The target is a beta-hydroxyacyl-ACP dehydratase from unclassified Bdellovibrionales, or possibly one domain of it.

Target sequence: MLWYLLDRITECDPGKTITATKCFTRSEEIFQHHFINYPIVPGVLQIEMIAQAGGKCIKIYNENLAPALASVKNAKFYHSIFPGDKCEIKAEITQLTSQYARCSGIITVDGEKKSSAEILYSFLDPKITAKLVQDEIVKEWKEKQGI

Starting minibinder sequence: HSSEALRGLEVEVKDGELTLSFEAPEDYDEYMRRLFYAEILIWEAPGKATEEEAREAVRLLREGRNDEFDRLVDRVFSR

A model of the two together, with the target as the first chain:
Amino acid sequence: MLWYLLDRITECDPGKTITATKCFTRSEEIFQHHFINYPIVPGVLQIEMIAQAGGKCIKIYNENLAPALASVKNAKFYHSIFPGDKCEIKAEITQLTSQYARCSGIITVDGEKKSSAEILYSFLDPKITAKLVQDEIVKEWKEKQGI
Amino acid sequence: HSSEALRGLEVEVKDGELTLSFEAPEDYDEYMRRLFYAEILIWEAPGKATEEEAREAVRLLREGRNDEFDRLVDRVFSR
């Protein structure tokens, strides 16, 4: 089961770069299983955090695109992320075509790099995406920007 | 050490640093859930999962043998 893994967008140059934040707390369910006496944020969730950030950057650029993670390359985990950490997720869209997109992303806490990954996106059928719930994080960003 | 690379999931642990690469299948949400457990098995060598169990989990995931993967995970976490 995937969680809602970004709390807010702090900066966005649509289709090019995005910065978002996520705070983790001790009481979150993920720490009940990974690990009871050593709670850390799993690397797979960090990959999904980067993927969600890049996907939102693309979606803000063109709401008719529906980015879906197609592959991950070189996801690396340098240091653990703990409860109480405020993560900053930065993603750069390195390629954006009509058929696919790529991003390169990192997660930092207090300026220290925790993880990085390269994400390849494919685009879903627009008919499928017409049933998706509106992205509240993107909506909040657009409202703050007056768009 | 096998010379034949399996398409999809690549896992490397070097100097305590994990590197992952993978291609997302159609059942992405369930794949990511399984990959989460595979990551746990990779790091749980003392007292929980053996190295052989971690390697088997990665192999089962690469080969799409999801029922066998789920049974392995259940076995490890039930003891």
């Amino acid at each position: 089961m995937l969680w809602y893994l970004l709390d807010r967008i702090t900066e966005c140059d649509p289709g090019k770069t995005i910065t978002a934040t996520k705070c983790f707390t001790r009481s979150e369910e993920i720490f009940q299983h990974h690990f009871i006496n050593y709670p850390i944020v799993p690397g797979v969730l960090q990959i999904e955090m980067i993927a969600q950030a890049g996907g939102k950057c693309i979606k803000i650029y063109n709401e008719n695109l529906a980015p879906a993670l197609a592959s991950v390359k070189n996801a690396k985990f340098y240091h653990s992320i703990f409860p109480g950490d405020k993560c900053e997720i930065k993603a750069e869209i390195t390629q954006l075509t009509s058929q696919y997109a790529r991003c390169s992303g990192i997660i930092t806490v207090d300026g220290e790099k925790k993880s990085s990954a390269e994400i390849l996106y494919s685009f879903l059928d627009p008919k499928i995406t017409a049933k998706l719930v509106q992205d509240e994080i993107v909506k909040e960003w657009k409202e703050k920007q007056g768009i | 050490h096998s010379s034949e690379a399996l398409r999809g999931l690549e896992v490397e642990v070097k100097d305590g640093e994990l590197t992952l690469s993978f291609e997302a299948p159609e059942d992405y949400d369930e794949y990511m859930r399984r990959l989460f457990y595979a990551e746990i098995l990779i790091w749980e060598a003392p007292g929980k999962a053996t190295e052989e169990e971690a390697r088997e989990a990665v192999r089962l995931l690469r080969e799409g043998r999801n029922d066998e993967f789920d049974r392995l995970v259940d076995r490890v976490f039930s003891r």

All the structures and outcomes described here are computed, and none has been measured.

The first variant puts valine in place of the binder's Leu20, in the second strand, and lysine in place of Glu39, in the first helix. The starting design, which is the incumbent, cannot be placed reliably on the target, so neither residue has a known partner. Predicted affinity is lower. The variant's position is just as uncertain, and either the shorter side chain or the reversed charge could be responsible.

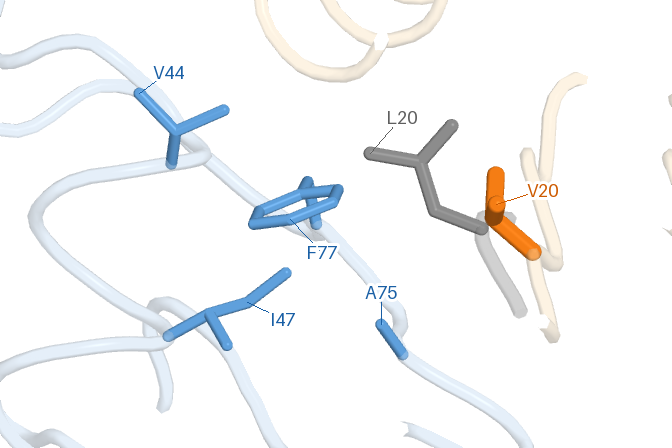
Valine in place of Leu20, with the old side chain in gray, the new one in orange, and target residues Val44, Ile47, Ala75 and Phe77 in blue. The close-ups each come from a single predicted structure, whose polar contacts are dashed; only those that persist from model to model count as bonds in the text.

The next variant has isoleucine in place of Leu18 in the second strand, phenylalanine in place of Ala24 in the following loop, and methionine in place of Phe36 in the first helix. None of the old residues has dependable contacts. Together the edits are expected to hurt binding. The complex remains ill defined, and the loss cannot be assigned among them.

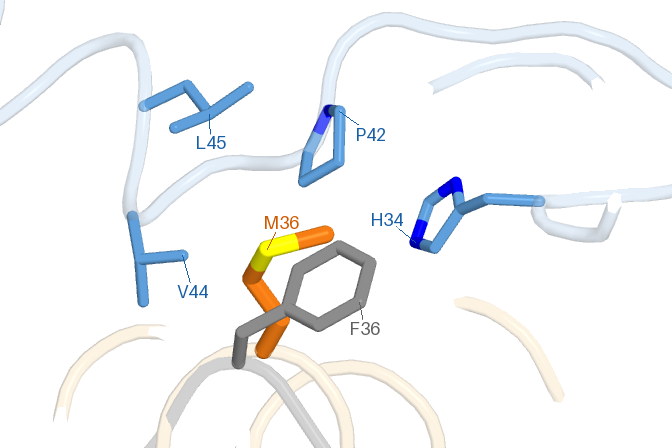
Methionine in place of Phe36, shown with the target's His34, Pro42, Val44 and Leu45.

Methionine in place of Ile40 is a lone edit in the first helix, again at a position with no established partner. Predicted affinity is about the same. Trading a branched hydrophobic side chain for a flexible one does not settle how the binder sits, and the starting design stays the incumbent.

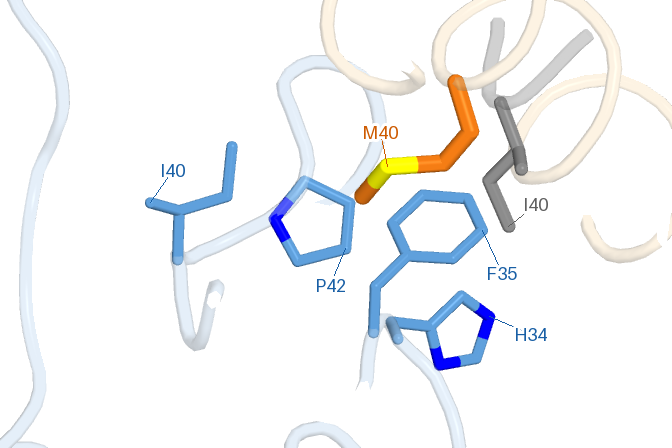
Methionine in place of Ile40, shown with the target's His34, Phe35, Ile40 and Pro42.

Alanine in place of Glu17 comes with asparagine in place of Leu20, both in the second strand and both without known contacts. The pair is predicted to destabilize the complex. No trustworthy arrangement emerges to explain this, although asparagine generally suits a strand less well than leucine does.

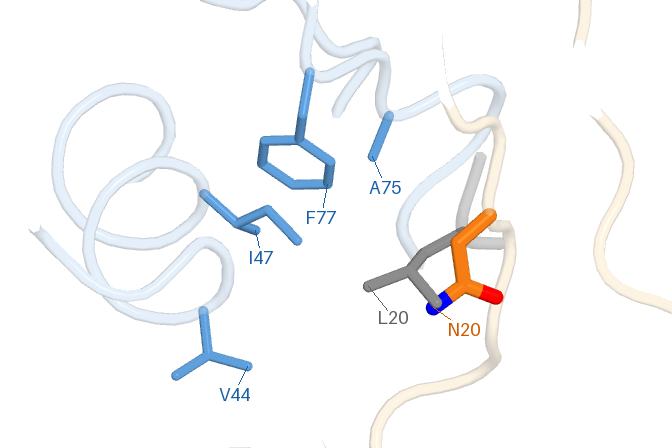
Asparagine in place of Leu20, shown with the target's Val44, Ile47, Ala75 and Phe77.

In the same strand, whose partners are still undefined, a variant puts arginine in place of Leu18 and lysine in place of Leu20. This is expected to reduce affinity. The docking stays uncertain. Alternate residues of a strand point the same way, so the edits may turn one greasy face into a charged one that is costly to bury.

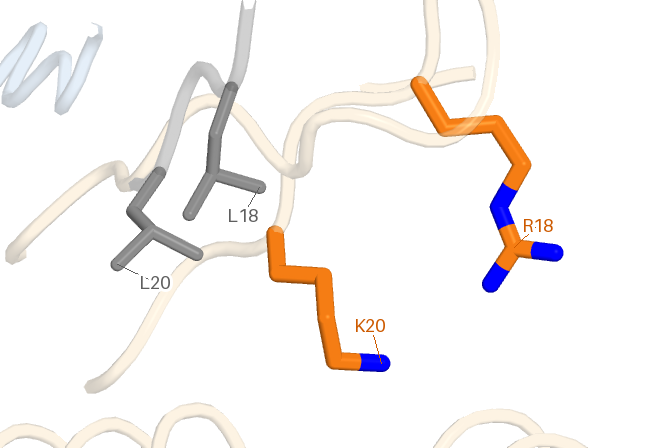
Arginine in place of Leu18 and lysine in place of Leu20, with the old binder laid onto the new pose and no target residue close enough to draw.

Glutamate in place of Tyr28, in a loop, is combined with lysine in place of Glu51 and isoleucine in place of Ala54, in the second helix. No contacts can be assigned to the old residues. The edits are expected to leave affinity roughly unchanged. With the binder still not firmly placed, this says little about these positions, and nothing is carried forward.

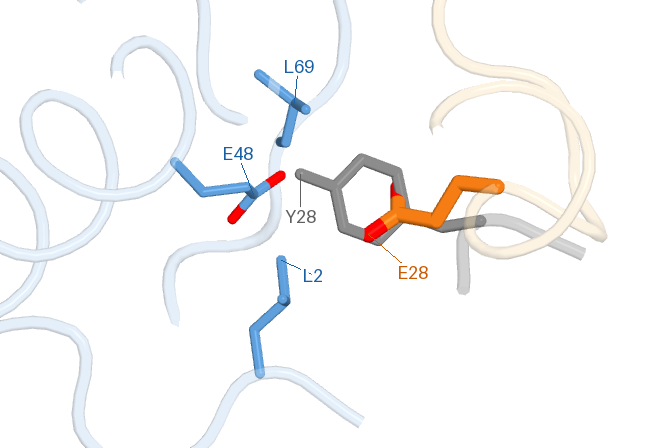
Glutamate in place of Tyr28, shown with the target's Leu2, Glu48 and Leu69.

Methionine in place of Glu39 edits the first helix alone, at a residue with no known partner. Predicted affinity is higher, and the variant becomes the incumbent. The binder now takes a well-defined position, with Met39 against the target's Gly43 and Phe77. A glycine and an aromatic ring offer a charged side chain little compensation for leaving water, which probably explains why methionine suits the site better. The same reasoning fits the earlier variant with lysine here, though that one also altered Leu20.

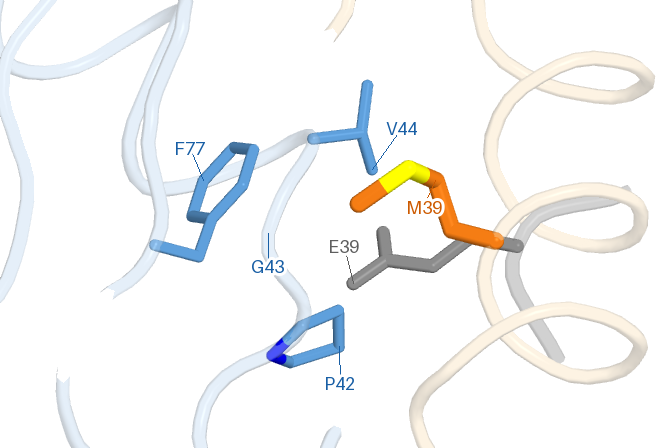
Methionine in place of Glu39, shown with the target's Pro42, Gly43, Val44 and Phe77.

Two edits in that helix follow, methionine in place of Phe36 and glutamine in place of Glu44. Phe36 rests on the target's Pro42 and Val44, while Glu44 lies against the target's Ile40 and Pro42 and hydrogen-bonds to the backbone of Gly43. The pair is predicted to stabilize the complex, and both edits are kept. Met36 retains the old contacts and also reaches the target's Phe35. Gln44 keeps Ile40 and the Gly43 bond, moves off Pro42, and adds a hydrogen bond to the backbone of Val41. An amide can donate as well as accept hydrogen bonds, so it plausibly matches exposed backbone better than a carboxylate does. Neither edit is tested alone, however, and Met36 also appeared in an earlier, unfavorable combination.

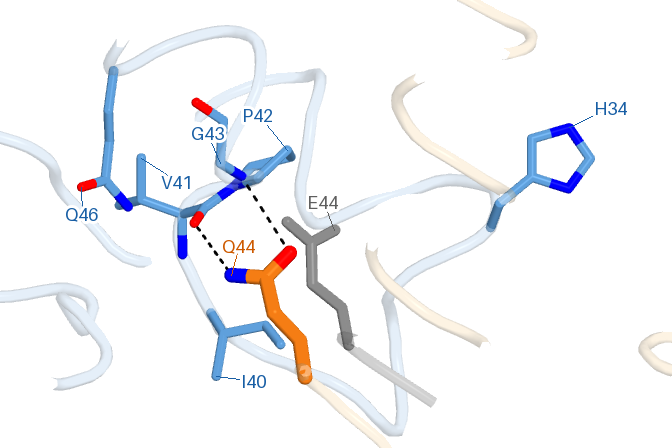
Glutamine in place of Glu44, shown with the target's His34, Ile40, Val41, Pro42, Gly43 and Gln46.

The next variant carries lysine in place of Gln44 and valine in place of Lys48. Gln44 touches the target's Ile40 and bonds to the backbone of Val41 and Gly43, whereas Lys48, in a loop, only grazes the target's Tyr38. The edits are expected to hurt binding. Lys44 lies along the target's Tyr38 and Ile40 and hydrogen-bonds to Ser80, but the backbone bonds are gone. Val48 makes no lasting contact, and the binder's Thr19 gains one with the target's Lys76. The new interactions probably fail to replace those of the amide, although the valine may share the cost.

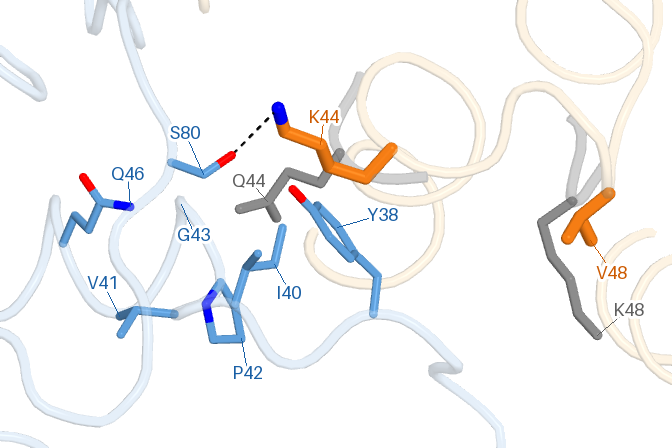
Lysine in place of Gln44 and valine in place of Lys48, shown with target residues including Tyr38, Ile40, Val41, Gly43 and Ser80.

Tyrosine in place of Phe22 is paired with glutamine in place of Leu35. Phe22, in the second strand, meets the target's Val72 through both a backbone hydrogen bond and nonpolar contact, and Leu35, in the first helix, leans on the target's Val44. Predicted affinity is much lower. The binder no longer has a reliable position. Both edits bring a polar group to a valine contact, so either could disrupt a hydrophobic patch.

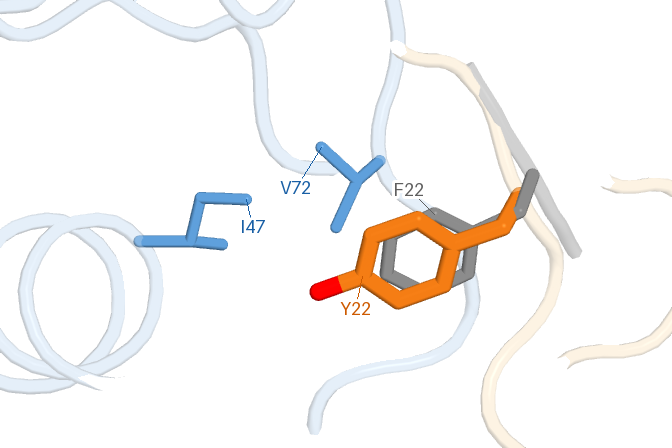
Tyrosine in place of Phe22, shown with the target's Ile47 and Val72.

Another variant puts asparagine in place of Leu18 and phenylalanine in place of Tyr37. Leu18 pairs its backbone with the target's Phe77 and also nestles against that residue. Tyr37, in the first helix, touches and hydrogen-bonds to the target's His34. The combination is predicted to destabilize the complex severely. The docking becomes uncertain again, perhaps because a nonpolar contact on the strand and a hydrogen-bonding hydroxyl on the helix are removed together.

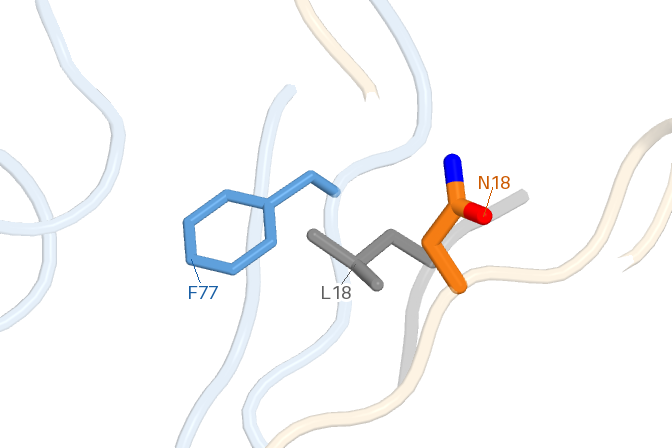
Asparagine in place of Leu18, shown with the target's Phe77.

Tyrosine in place of Phe22 returns, this time with phenylalanine in place of Ala24. Phe22 holds the target's Val72, and Ala24 sits against the target's Leu69 and Ala70, bonding backbone to backbone with the latter. A large reduction in affinity is expected. No dependable complex remains to inspect. Both edits add bulk where the two backbones run close, so crowding is a plausible cause. Tyr22 is common to two large losses, which makes it suspect without isolating it.

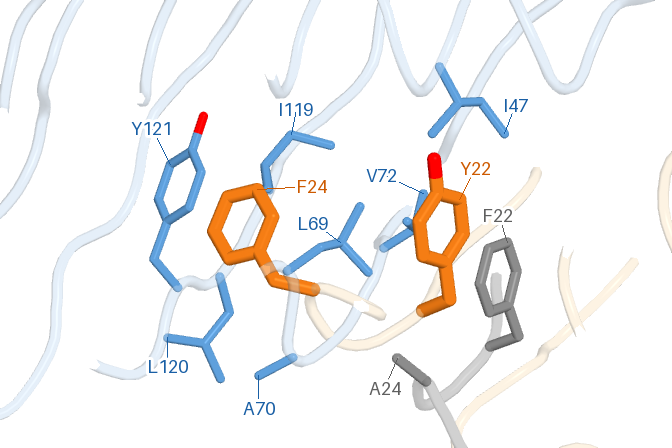
Tyrosine in place of Phe22 and phenylalanine in place of Ala24, with the variant laid onto the earlier design's pose beside target residues including Ile47, Leu69, Ala70 and Val72.

Valine in place of Leu20 now accompanies isoleucine in place of Trp43. Leu20 makes backbone hydrogen bonds with the target's Asn74 and Ala75 and touches Phe77. Trp43, in the first helix, spreads across the target's Phe77, Tyr78 and His79. These edits are expected to hurt binding badly. The model can no longer place the binder with any certainty. Both replacements are smaller, and they may leave the target's Phe77 poorly covered from the strand and the helix at once.

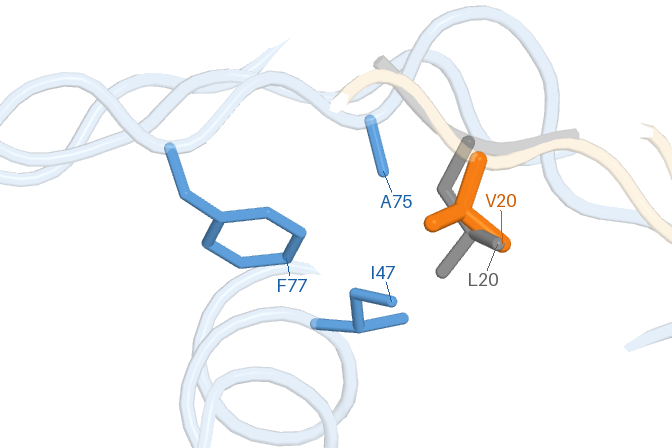
Valine in place of Leu20, shown with the target's Ile47, Ala75 and Phe77.

The following variant has phenylalanine in place of Leu6 and glycine in place of Glu30, both in loops, with methionine in place of Val11 in the first strand. None of the old residues is in sustained contact with the target. The set is expected to enhance affinity, and all three edits pass into the incumbent. The new residues make no lasting contact either, so the interface does not explain the gain. An effect on the binder's own fold is possible.

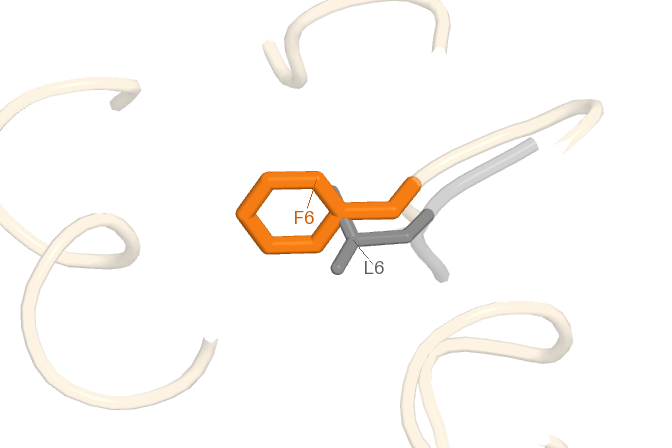
Phenylalanine in place of Leu6, with no target residue close enough to draw.

Phenylalanine in place of Leu18 is tried by itself, at the strand position that pairs with and leans on the target's Phe77. Predicted affinity is far lower. Phe18 keeps both kinds of contact. Next to it, the binder's Thr19 trades its hydrogen bond to the target's Lys76 for simple contact, and Glu17 gains a salt bridge to that lysine. These shifts hardly account for so large a loss, but the ring may fit poorly in the space leucine fills. With the earlier isoleucine, arginine and asparagine variants, all of which carried other edits, this suggests a site that needs leucine's shape as well as its hydrophobicity.

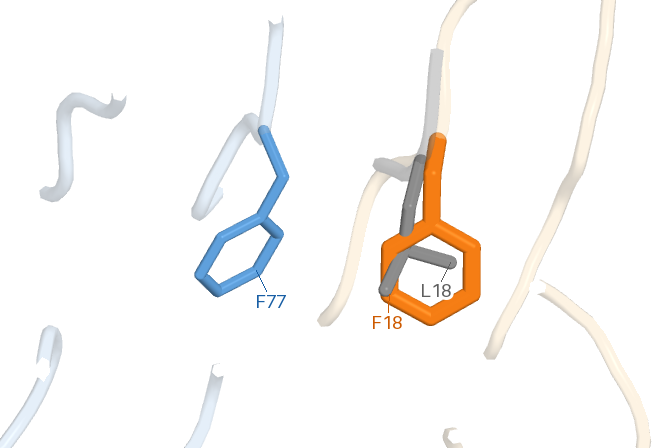
Phenylalanine in place of Leu18, shown with the target's Phe77.

Asparagine in place of Met32 comes with isoleucine in place of the binder's own Phe77. Met32, in the loop before the first helix, touches the target's Val44, while the binder's Phe77, in the third helix, has no persistent partner on the target. The pair is expected to help binding and is carried forward. Asn32 only brushes Val44, but Ile77 now reaches the target's Phe35, and the binder's Tyr31 gains contact with the target's Leu45. The added nonpolar contacts may outweigh the weakened one, though the credit cannot be divided between the edits.

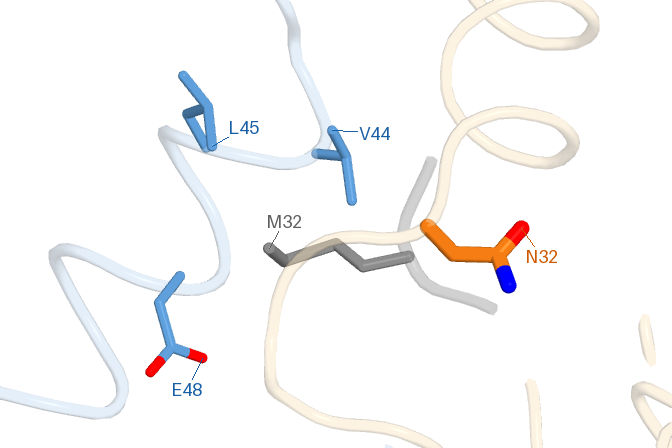
Asparagine in place of Met32, shown with the target's Val44, Leu45 and Glu48.

Methionine in place of Ala24 alters only the loop residue that sits on the target's Leu69 and Ala70 and bonds to the Ala70 backbone. It is predicted to destabilize the complex greatly. Met24 preserves those interactions, but the binder's Tyr28 loses its contact with Leu69. The longer side chain probably crowds this corner and displaces the tyrosine. A need for a small residue here also fits both variants that carried phenylalanine at this position.

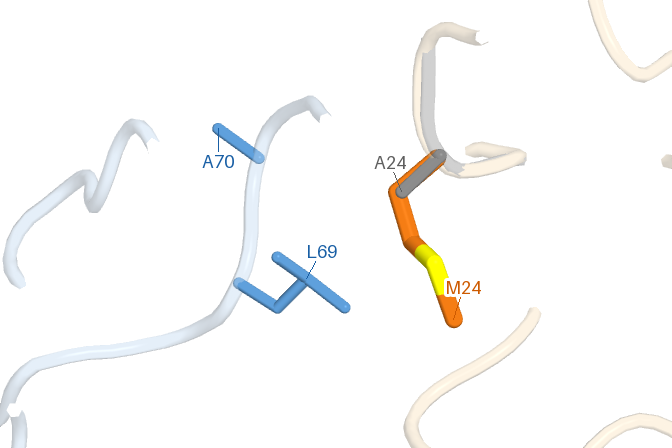
Methionine in place of Ala24, shown with the target's Leu69 and Ala70.

The best design overall is the incumbent formed when Asn32 and Ile77 joined Phe6, Met11, Gly30, Met36, Met39 and Gln44. Its predicted affinity is far higher than that of the starting design, and its interface is modelled with confidence.

Final sequence: HSSEAFRGLEMEVKDGELTLSFEAPEDYDGYNRRLMYAMILIWQAPGKATEEEAREAVRLLREGRNDEFDRLVDRVISR

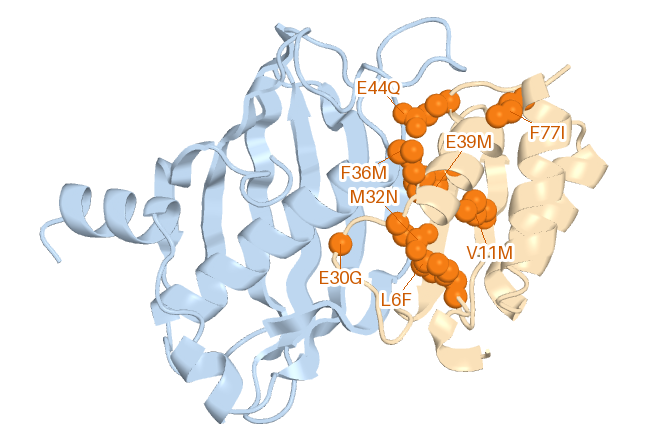
The whole final complex, with the target in pale blue, the binder in pale orange, and side chains that differ from the start as orange spheres.

The predictions favor a binder that pairs a strand with the target's stretch from Ala70 to Phe77 and lays a largely nonpolar helix beside it. Along the strand and its following loop, they favor leucine at binder positions 18 and 20 against the target's Phe77, phenylalanine at 22 against Val72, and a small alanine at 24, which seems to leave room for Tyr28 on the target's Leu69. The evidence is most direct at 18 and 24, where a single larger hydrophobic residue sharply lowers predicted affinity.

On the helix, the clearest preference is for methionine over glutamate at 39, facing the target's Gly43, Val44 and Phe77. Edits made in combination also support a neutral amide at 44 for the backbone of the target's Val41 and Gly43, a broad tryptophan at 43 over Phe77, Tyr78 and His79, and nonpolar side chains at 35 and 36 around Val44. In the final model, the binder's Tyr37, Ile40, Leu41 and Ile77 gather around the target's Phe35, and Tyr31 covers the target's Leu2 and Leu45. The predictions argue against charge at 39 or 44, polar groups on the strand's hydrophobic face, smaller side chains at 20 and 43, and extra bulk where the two backbones meet.